Researcher: The target is a STAS/SEC14 domain-containing protein from Sphingomonadales, possibly just one domain of it.

Its sequence is: MFTFIEDLPADVLGVEASGPITHEDYQKLIPRVDAMLGKGPIKALYIFNEGVTEFSPQAFWDDQVFTVRHWRDFSHLAIVSDVGWARLATRMFAPLFPAKLKLFRMDQLADAKAWIASAS

The starting three-helix minibinder is: SDLTEEDRFKLLTLVGREAAEVYKKKGKKGSPIEVLKAALKNLLKYVPKDDKAIAETIRRFLRFVDEEEDQ

This is the structural model for those sequences.
């Protein structure tokens, strides 16, 4: 499930992932991203919670379609997680992305918010 | 990395696509790390051997997964 974080600067997309990640979650994400695209490159704060239990096969495909569609639309990504495999995937794949990715632990959430807010 | 931006994009999509196929075949038995590792091993078999940059990048990813699992 994606929960959107509302108390952020207007150019920052905030998402917290918890529990099962589904096709419906990506259906909610897409229109928010589309609404922001007209205002320039998007900065994102993505919290990957320890409560994430599974990704459906459809959610994996939706993530790939989203990545292809928006490959150059993000300028910065703050990834916040204590989940070991999520941190590993972030560190391994970050150099492949055109966006600047930075990885934070959950106890560094304030630092992540400060970094993404001031990113340019 | 010696990969072009096009190759980086291609590799990311290949890994994601293969991970989805591995997850589908194994159902819910594999952890995300195990699914990712199997996907990388499968891609290494599929990638042409004369495409050394992509193959070496996949080998680096496999080493990365092994080192992090030891922690």
């Amino acid at each position: 499930m994606f929960t959107f974080i509302e108390d952020l600067p207007a150019d920052v997309l905030g998402v917290e992932a918890s529990g099962p990640i589904t096709h419906e979650d990506y259906q909610k994400l897409i229109p928010r991203v589309d609404a922001m695209l007209g205002k320039g490159p998007i900065k994102a704060l993505y919290i990957f919670n320890e409560g994430v239990t599974e990704f459906s096969p459809q959610a994996f495909w939706d993530d790939q379609v989203f990545t292809v569609r928006h490959w150059r639309d993000f300028s910065h990504l703050a990834i916040v997680s204590d989940v070991g495999w999520a941190r590993l995937a972030t560190r391994m794949f970050a150099p492949l992305f055109p966006a600047k990715l930075k990885l934070f632990r959950m106890d560094q959430l304030a630092d992540a918010k400060a970094w993404i807010a001031s990113a340019s | 990395s010696d990969l072009t931006e096009e190759d980086r994009f291609k590799l990311l999509t290949l890994v994601g696509r293969e991970a989805a196929e591995v997850y589908k075949k194994k159902g819910k038995k594999g952890s995300p790390i195990e699914v990712l590792k199997a996907a990388l091993k499968n891609l290494l078999k599929y990638v042409p051997k004369d495409d050394k940059a992509i193959a070496e990048t996949i080998r680096r990813f496999l080493r990365f997964v092994d080192e992090e699992e030891d922690q």

What is the site like?

Modeller: It is largely helical and hydrophobic, including the target's Phe60, Trp61, Trp71, Trp85, Leu88, Met92, Phe93 and Leu96. Its Glu54, Arg72 and Arg91 form salt bridges with the binder. All structures and binding changes here are computed, not measured.

Researcher: Does Ala19Leu/Lys24Ala in the binder's first helix strengthen or weaken the complex?

Modeller: It strengthens it greatly, by prediction. Ala19 has no lasting contact, whereas leucine reaches the target's Phe60, and the binder's Ala20 now meets the target's Trp61. Position 24 makes no stable contact either way. Covering aromatic surface plausibly helps, though neither substitution is tested alone. This becomes the working design.

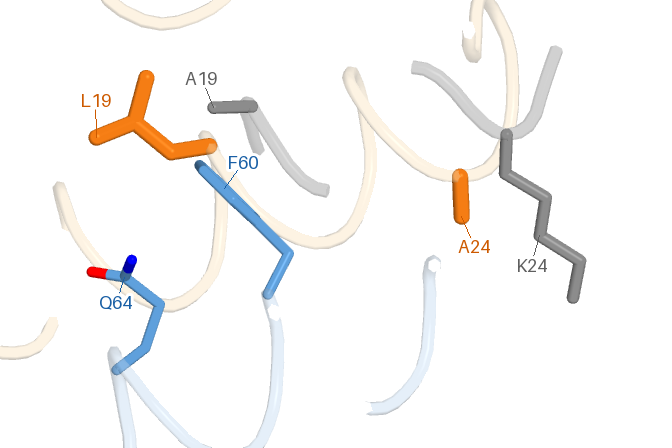
Ala19Leu/Lys24Ala with the target's Phe60 and Gln64, showing old side chains in gray, new in orange and target residues in blue. These views use one predicted model apiece and draw its polar contacts as dashes; the discussion ignores those that don't recur across predictions.

Researcher: How does Gly16Leu/Val65Leu affect the favourability of binding?

Modeller: The prediction is essentially unaffected. Gly16 only grazes the target's Gln64, while leucine rests against Gln64 and Thr67. Position 65 keeps the target's Met92. The new contacts with its Phe60 and Trp61 disappear, perhaps cancelling any gain. The working design stays.

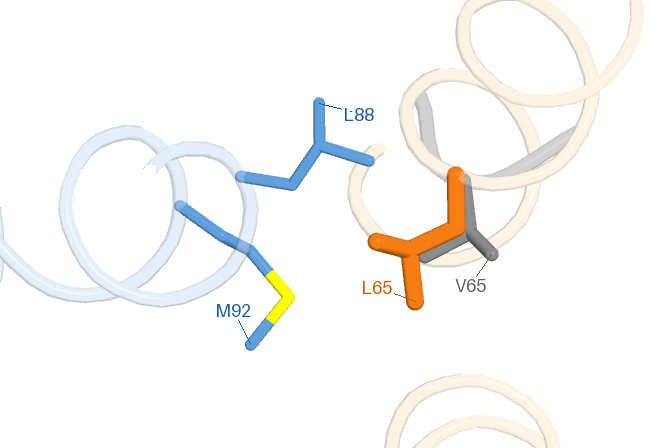
Val65Leu with the target's Leu88 and Met92.

Researcher: Tell me what Glu5Asp/Glu68Arg does to affinity.

Modeller: It lowers predicted affinity. Asp5 preserves the salt bridge to the target's Arg72, but Arg68, in the third helix, loses the one to the target's Arg91. Bringing two positive charges together is a likely cost.

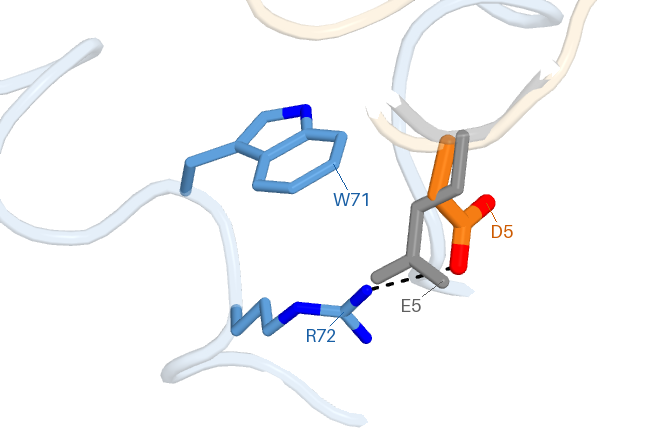
Glu5Asp with the target's Trp71 and Arg72.

Researcher: Is the Glu5Tyr/Phe64Tyr variant a poorer binder than the working design?

Modeller: Yes, it is predicted to be poorer. Tyr5 replaces the salt bridge to the target's Arg72 with a hydrogen bond, despite also reaching its Pro98. Phe64 lies against the target's Leu88, Arg91 and Met92, but Tyr64 retains only Met92. Either loss could matter.

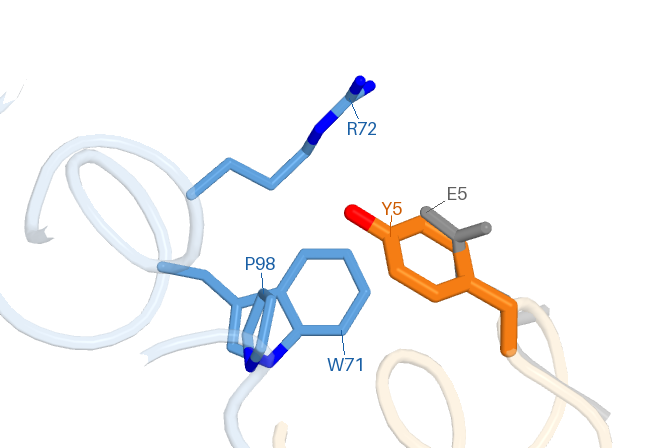
Glu5Tyr with the target's Trp71, Arg72 and Pro98.

Researcher: Does Lys28Thr/Leu36Trp strengthen or weaken the complex?

Modeller: It weakens the modelled complex sharply. Threonine in the binder's loop loses lysine's salt bridge to the target's Glu54. In the second helix, Trp36 keeps the target's Met92 but exchanges Phe93 for Ala89. Both lost charge and added bulk are suspects.

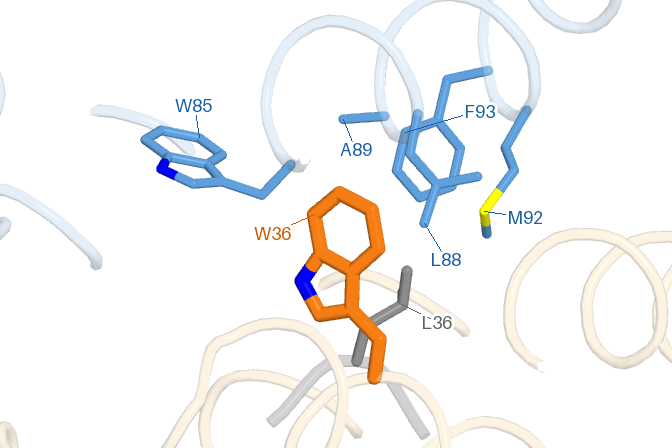
Leu36Trp with the target's Ala89, Met92 and Phe93.

Researcher: What happens to the favourability of binding with Glu5Tyr/Phe61Gln?

Modeller: It goes far down in the prediction, with no reliable placement from which to read new contacts. The binder's Phe61 normally nestles among the target's Met92, Phe93 and Leu96. Polar glutamine probably suits that oily patch poorly, and position 5 loses its charge too.

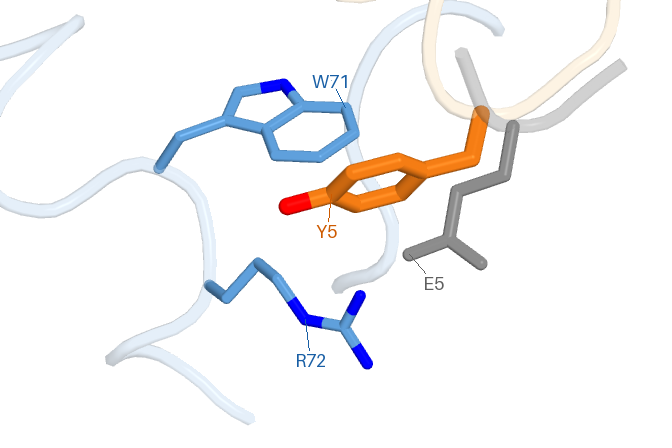
Glu5Tyr with the target's Trp71 and Arg72.

Researcher: Tell me what Gly16Ser/Leu36Met does to affinity.

Modeller: It leaves predicted affinity about unchanged, so neither is kept. Ser16 adds a hydrogen bond to the target's Gln64. Flexible Met36 shifts from the target's Met92 and Phe93 to its Leu88 and Ala89, still finding nonpolar partners.

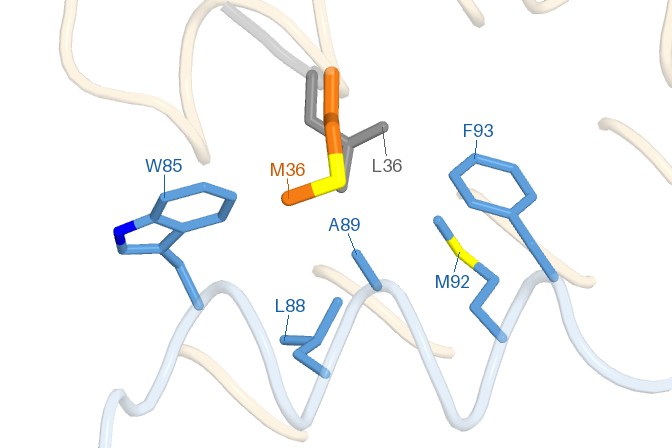
Leu36Met with the target's Leu88, Ala89, Met92 and Phe93.

Researcher: Is Leu12Val/Gly16Tyr a poorer binder than the working design?

Modeller: No, it is expected to be equivalent. The shorter Val12 keeps the target's Trp71, Leu96 and Phe97 but loses Thr67. Tyr16 hydrogen-bonds to the target's Asp63 and Thr67, yet these extra contacts bring no net gain, and we keep neither substitution.

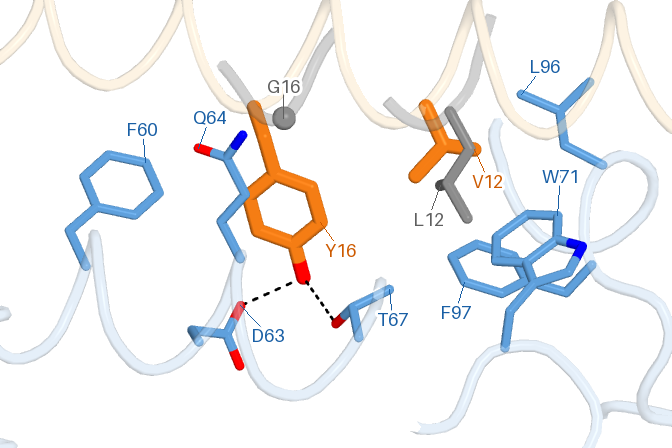
Leu12Val/Gly16Tyr with the target's Asp63, Thr67, Trp71, Leu96 and Phe97.

Researcher: Does Leu12Tyr/Val65Leu strengthen or weaken the complex?

Modeller: Neither, by prediction. Tyr12 holds the target's Thr67, Trp71 and Phe97 but gives up Leu96, while Leu65 adds the target's Leu88 to Met92. This looks like an even exchange of packing, and the working design stands.

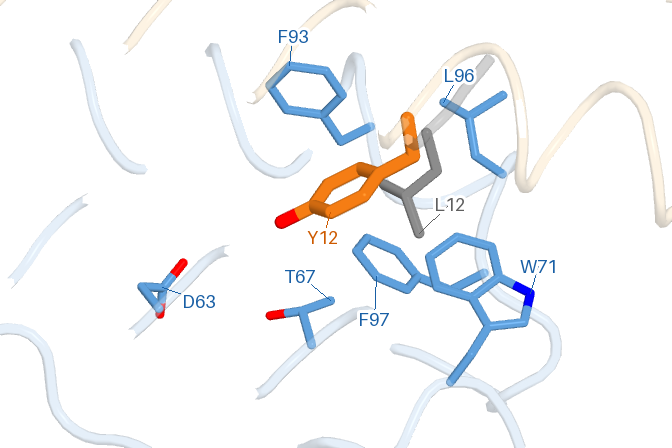
Leu12Tyr with the target's Thr67, Trp71, Leu96 and Phe97.

Researcher: How is the favourability of binding affected by Glu5Gln/Leu40Arg?

Modeller: It drops steeply in the prediction, and the binder's position becomes uncertain. Neutral glutamine cannot form a salt bridge with the target's Arg72. Leu40 only brushes the target's Met92, so arginine might instead disturb the binder's own packing, but that is conjecture.

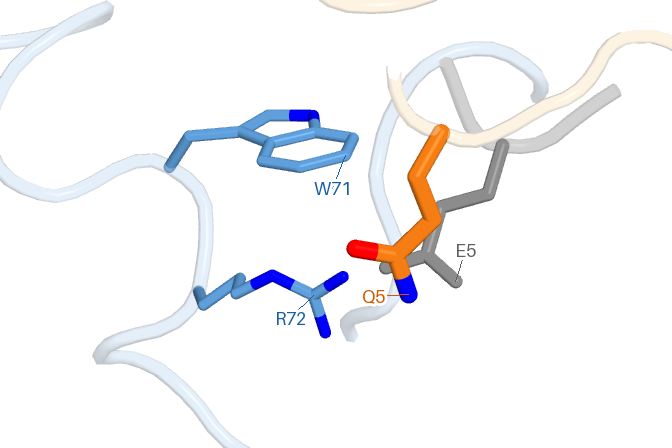
Glu5Gln, overlaid on the working design's pose, with the target's Trp71 and Arg72.

Researcher: Tell me what Leu12Ile/Gly16Thr does to affinity.

Modeller: Predicted affinity stays about level, and so the working design remains. Ile12 lets go of the target's Thr67, while Thr16 picks it up along with Gln64 and Val68. Both positions seem accommodating.

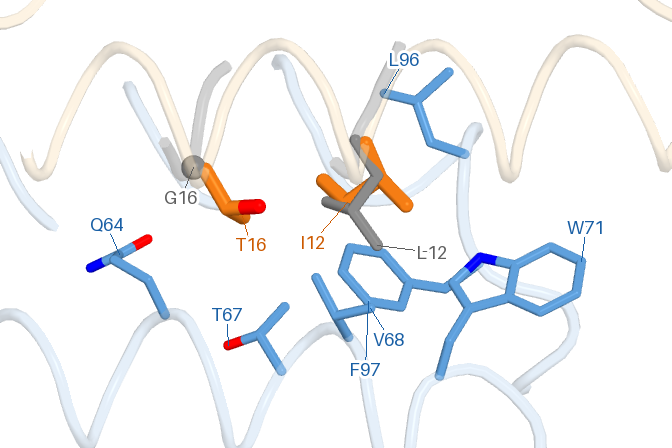
Leu12Ile/Gly16Thr with the target's Gln64, Thr67, Val68 and Trp71.

Researcher: Is Leu12Ile/Phe64Glu a poorer binder than the working design?

Modeller: No, the model finds it comparable, and it is not adopted. Ile12 trades the target's Thr67 for Phe93. Glu64 hardly reaches the target's Leu88 and Met92 and forms no salt bridge with its Arg91. The ring at 64 appears dispensable, though the contacts don't explain why this is tolerated when the Tyr64 variant fares worse.

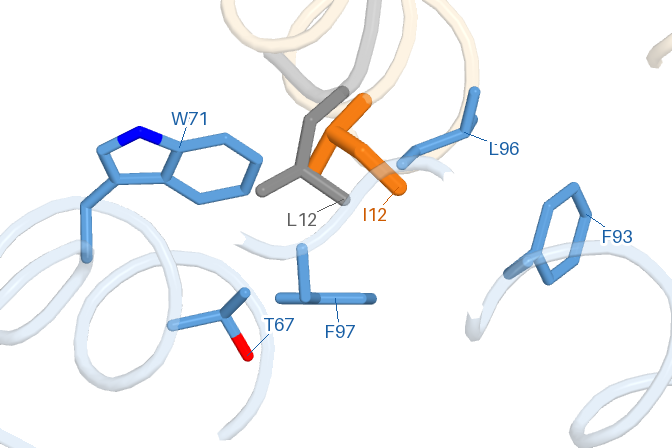
Leu12Ile with the target's Thr67, Trp71, Phe93, Leu96 and Phe97.

Researcher: Does Phe61Tyr/Glu68Ile strengthen or weaken the complex?

Modeller: It is predicted to weaken it. Tyr61 gains a hydrogen bond to the backbone of the target's Met92 but loses Leu96. Ile68 forfeits the salt bridge to the target's Arg91 and most of the contact with Leu88. One new hydrogen bond apparently cannot repay those losses.

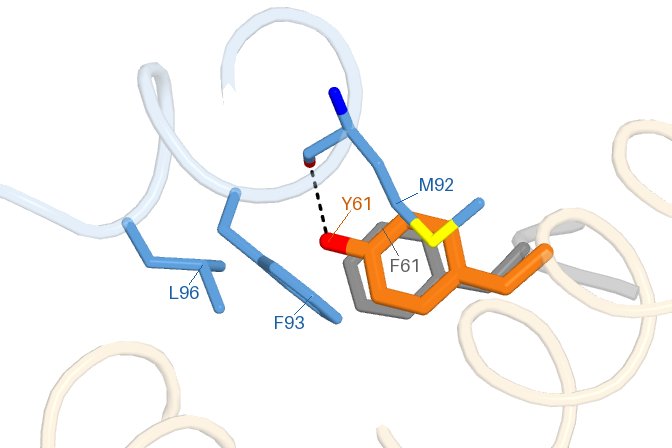
Phe61Tyr with the target's Met92, Phe93 and Leu96.

Researcher: How does the favourability of binding respond to Glu5Asp/Leu36Phe?

Modeller: It falls a long way, as computed. Asp5 still pairs with the target's Arg72, and Phe36 adds the target's Ala89 to Met92 and Phe93. Elsewhere, however, the binder loses contacts with the target's Phe60, Leu88 and Leu96. A rigid ring at 36 may wedge the surfaces apart, which would fit the tryptophan and methionine variants, although the shorter Asp5 could contribute.

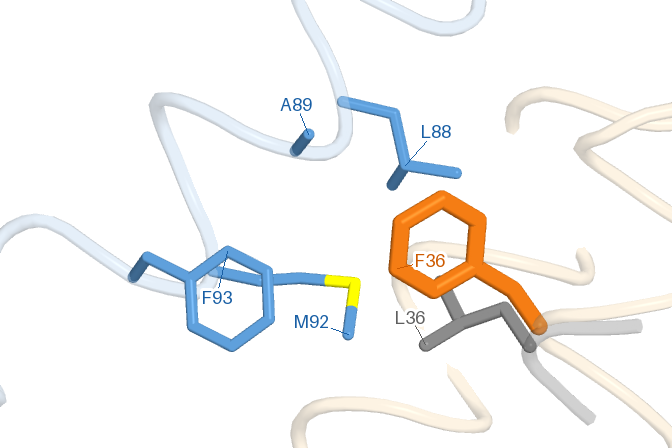
Leu36Phe with the target's Leu88, Ala89, Met92 and Phe93.

Researcher: Tell me what Phe9Trp/Ala20Val does to affinity.

Modeller: It makes no real difference to predicted affinity, so neither is retained. Trp9 meets the target's Val68 and Trp71, just as phenylalanine does. Val20 adds the target's Phe60 and Gln64 to Trp61, but the binder's Tyr23 loses packing against the target's Phe55 and Pro57, possibly offsetting that.

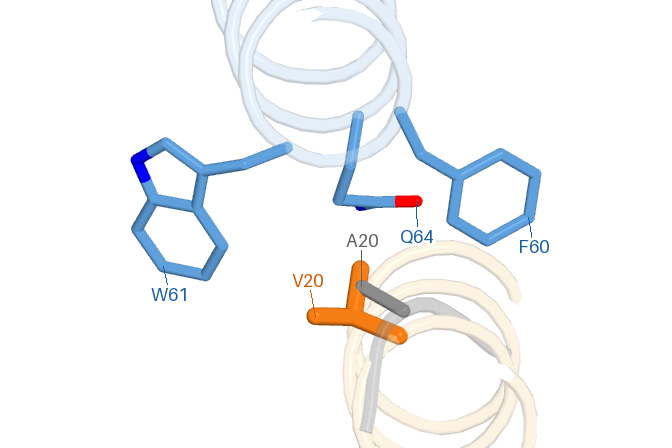
Ala20Val with the target's Phe60, Trp61 and Gln64.

Researcher: Is Gly16Ser/Phe64Met a poorer binder than the working design?

Modeller: No, it is predicted to bind better, and becomes the working design. Ser16 hydrogen-bonds to the target's Gln64, which glycine only grazes. Met64 keeps phenylalanine's partners, the target's Leu88, Arg91 and Met92, and the binder's Leu40 now settles against Met92. A flexible chain may fit here more comfortably than a ring. Ser16 brings no net gain when paired with Met36, but that doesn't establish Met64 as the sole cause.

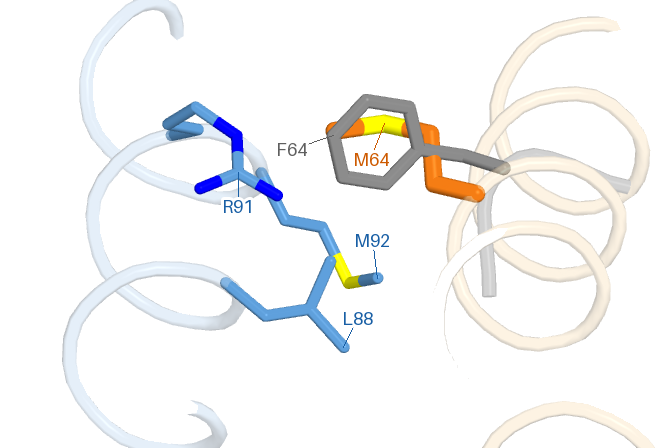
Phe64Met with the target's Leu88, Arg91 and Met92.

Researcher: Which design is best overall?

Modeller: That one, carrying Gly16Ser/Ala19Leu/Lys24Ala/Phe64Met. It is predicted to bind far better than the start, with a confidently modelled interface.

Its sequence is: SDLTEEDRFKLLTLVSRELAEVYAKKGKKGSPIEVLKAALKNLLKYVPKDDKAIAETIRRFLRMVDEEEDQ

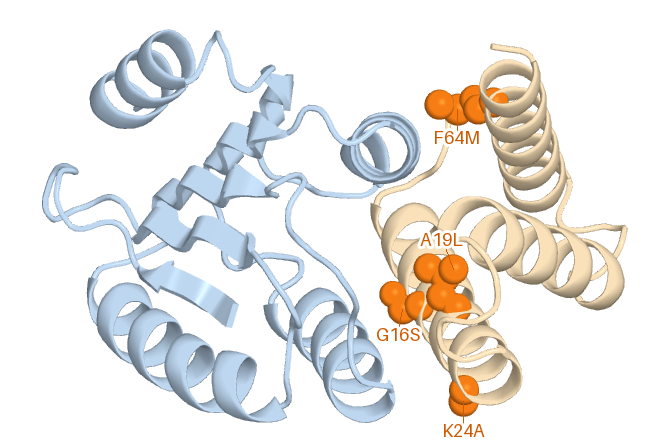
The final complex, with the target in pale blue, the binder in pale orange and side chains that differ from the start as orange spheres.

Researcher: What does this target want from a binder?

Modeller: The predictions favor broad hydrophobic coverage. On the binder's first helix, that means an aromatic at 9 and a largely nonpolar residue at 12 against the target's Trp71, Leu19 against its Phe60, and Tyr23 bonded to its Phe55 backbone. Binder position 16 tolerates many side chains, with serine supplying a hydrogen bond. Around the target's Leu88, Met92 and Phe93, they favor leucine or methionine at binder position 36, phenylalanine at 61 and methionine at 64.

They also favor keeping the binder's Glu5, Lys28 and Glu68 opposite the target's Arg72, Glu54 and Arg91, respectively. Every variant altering one of these fares worse, even with aspartate at 5. The predictions likewise disfavor rings at 36, polar groups at 61 and arginine at 40. Since substitutions always come in pairs, these preferences are inferences, and extra contacts alone often bring no predicted gain.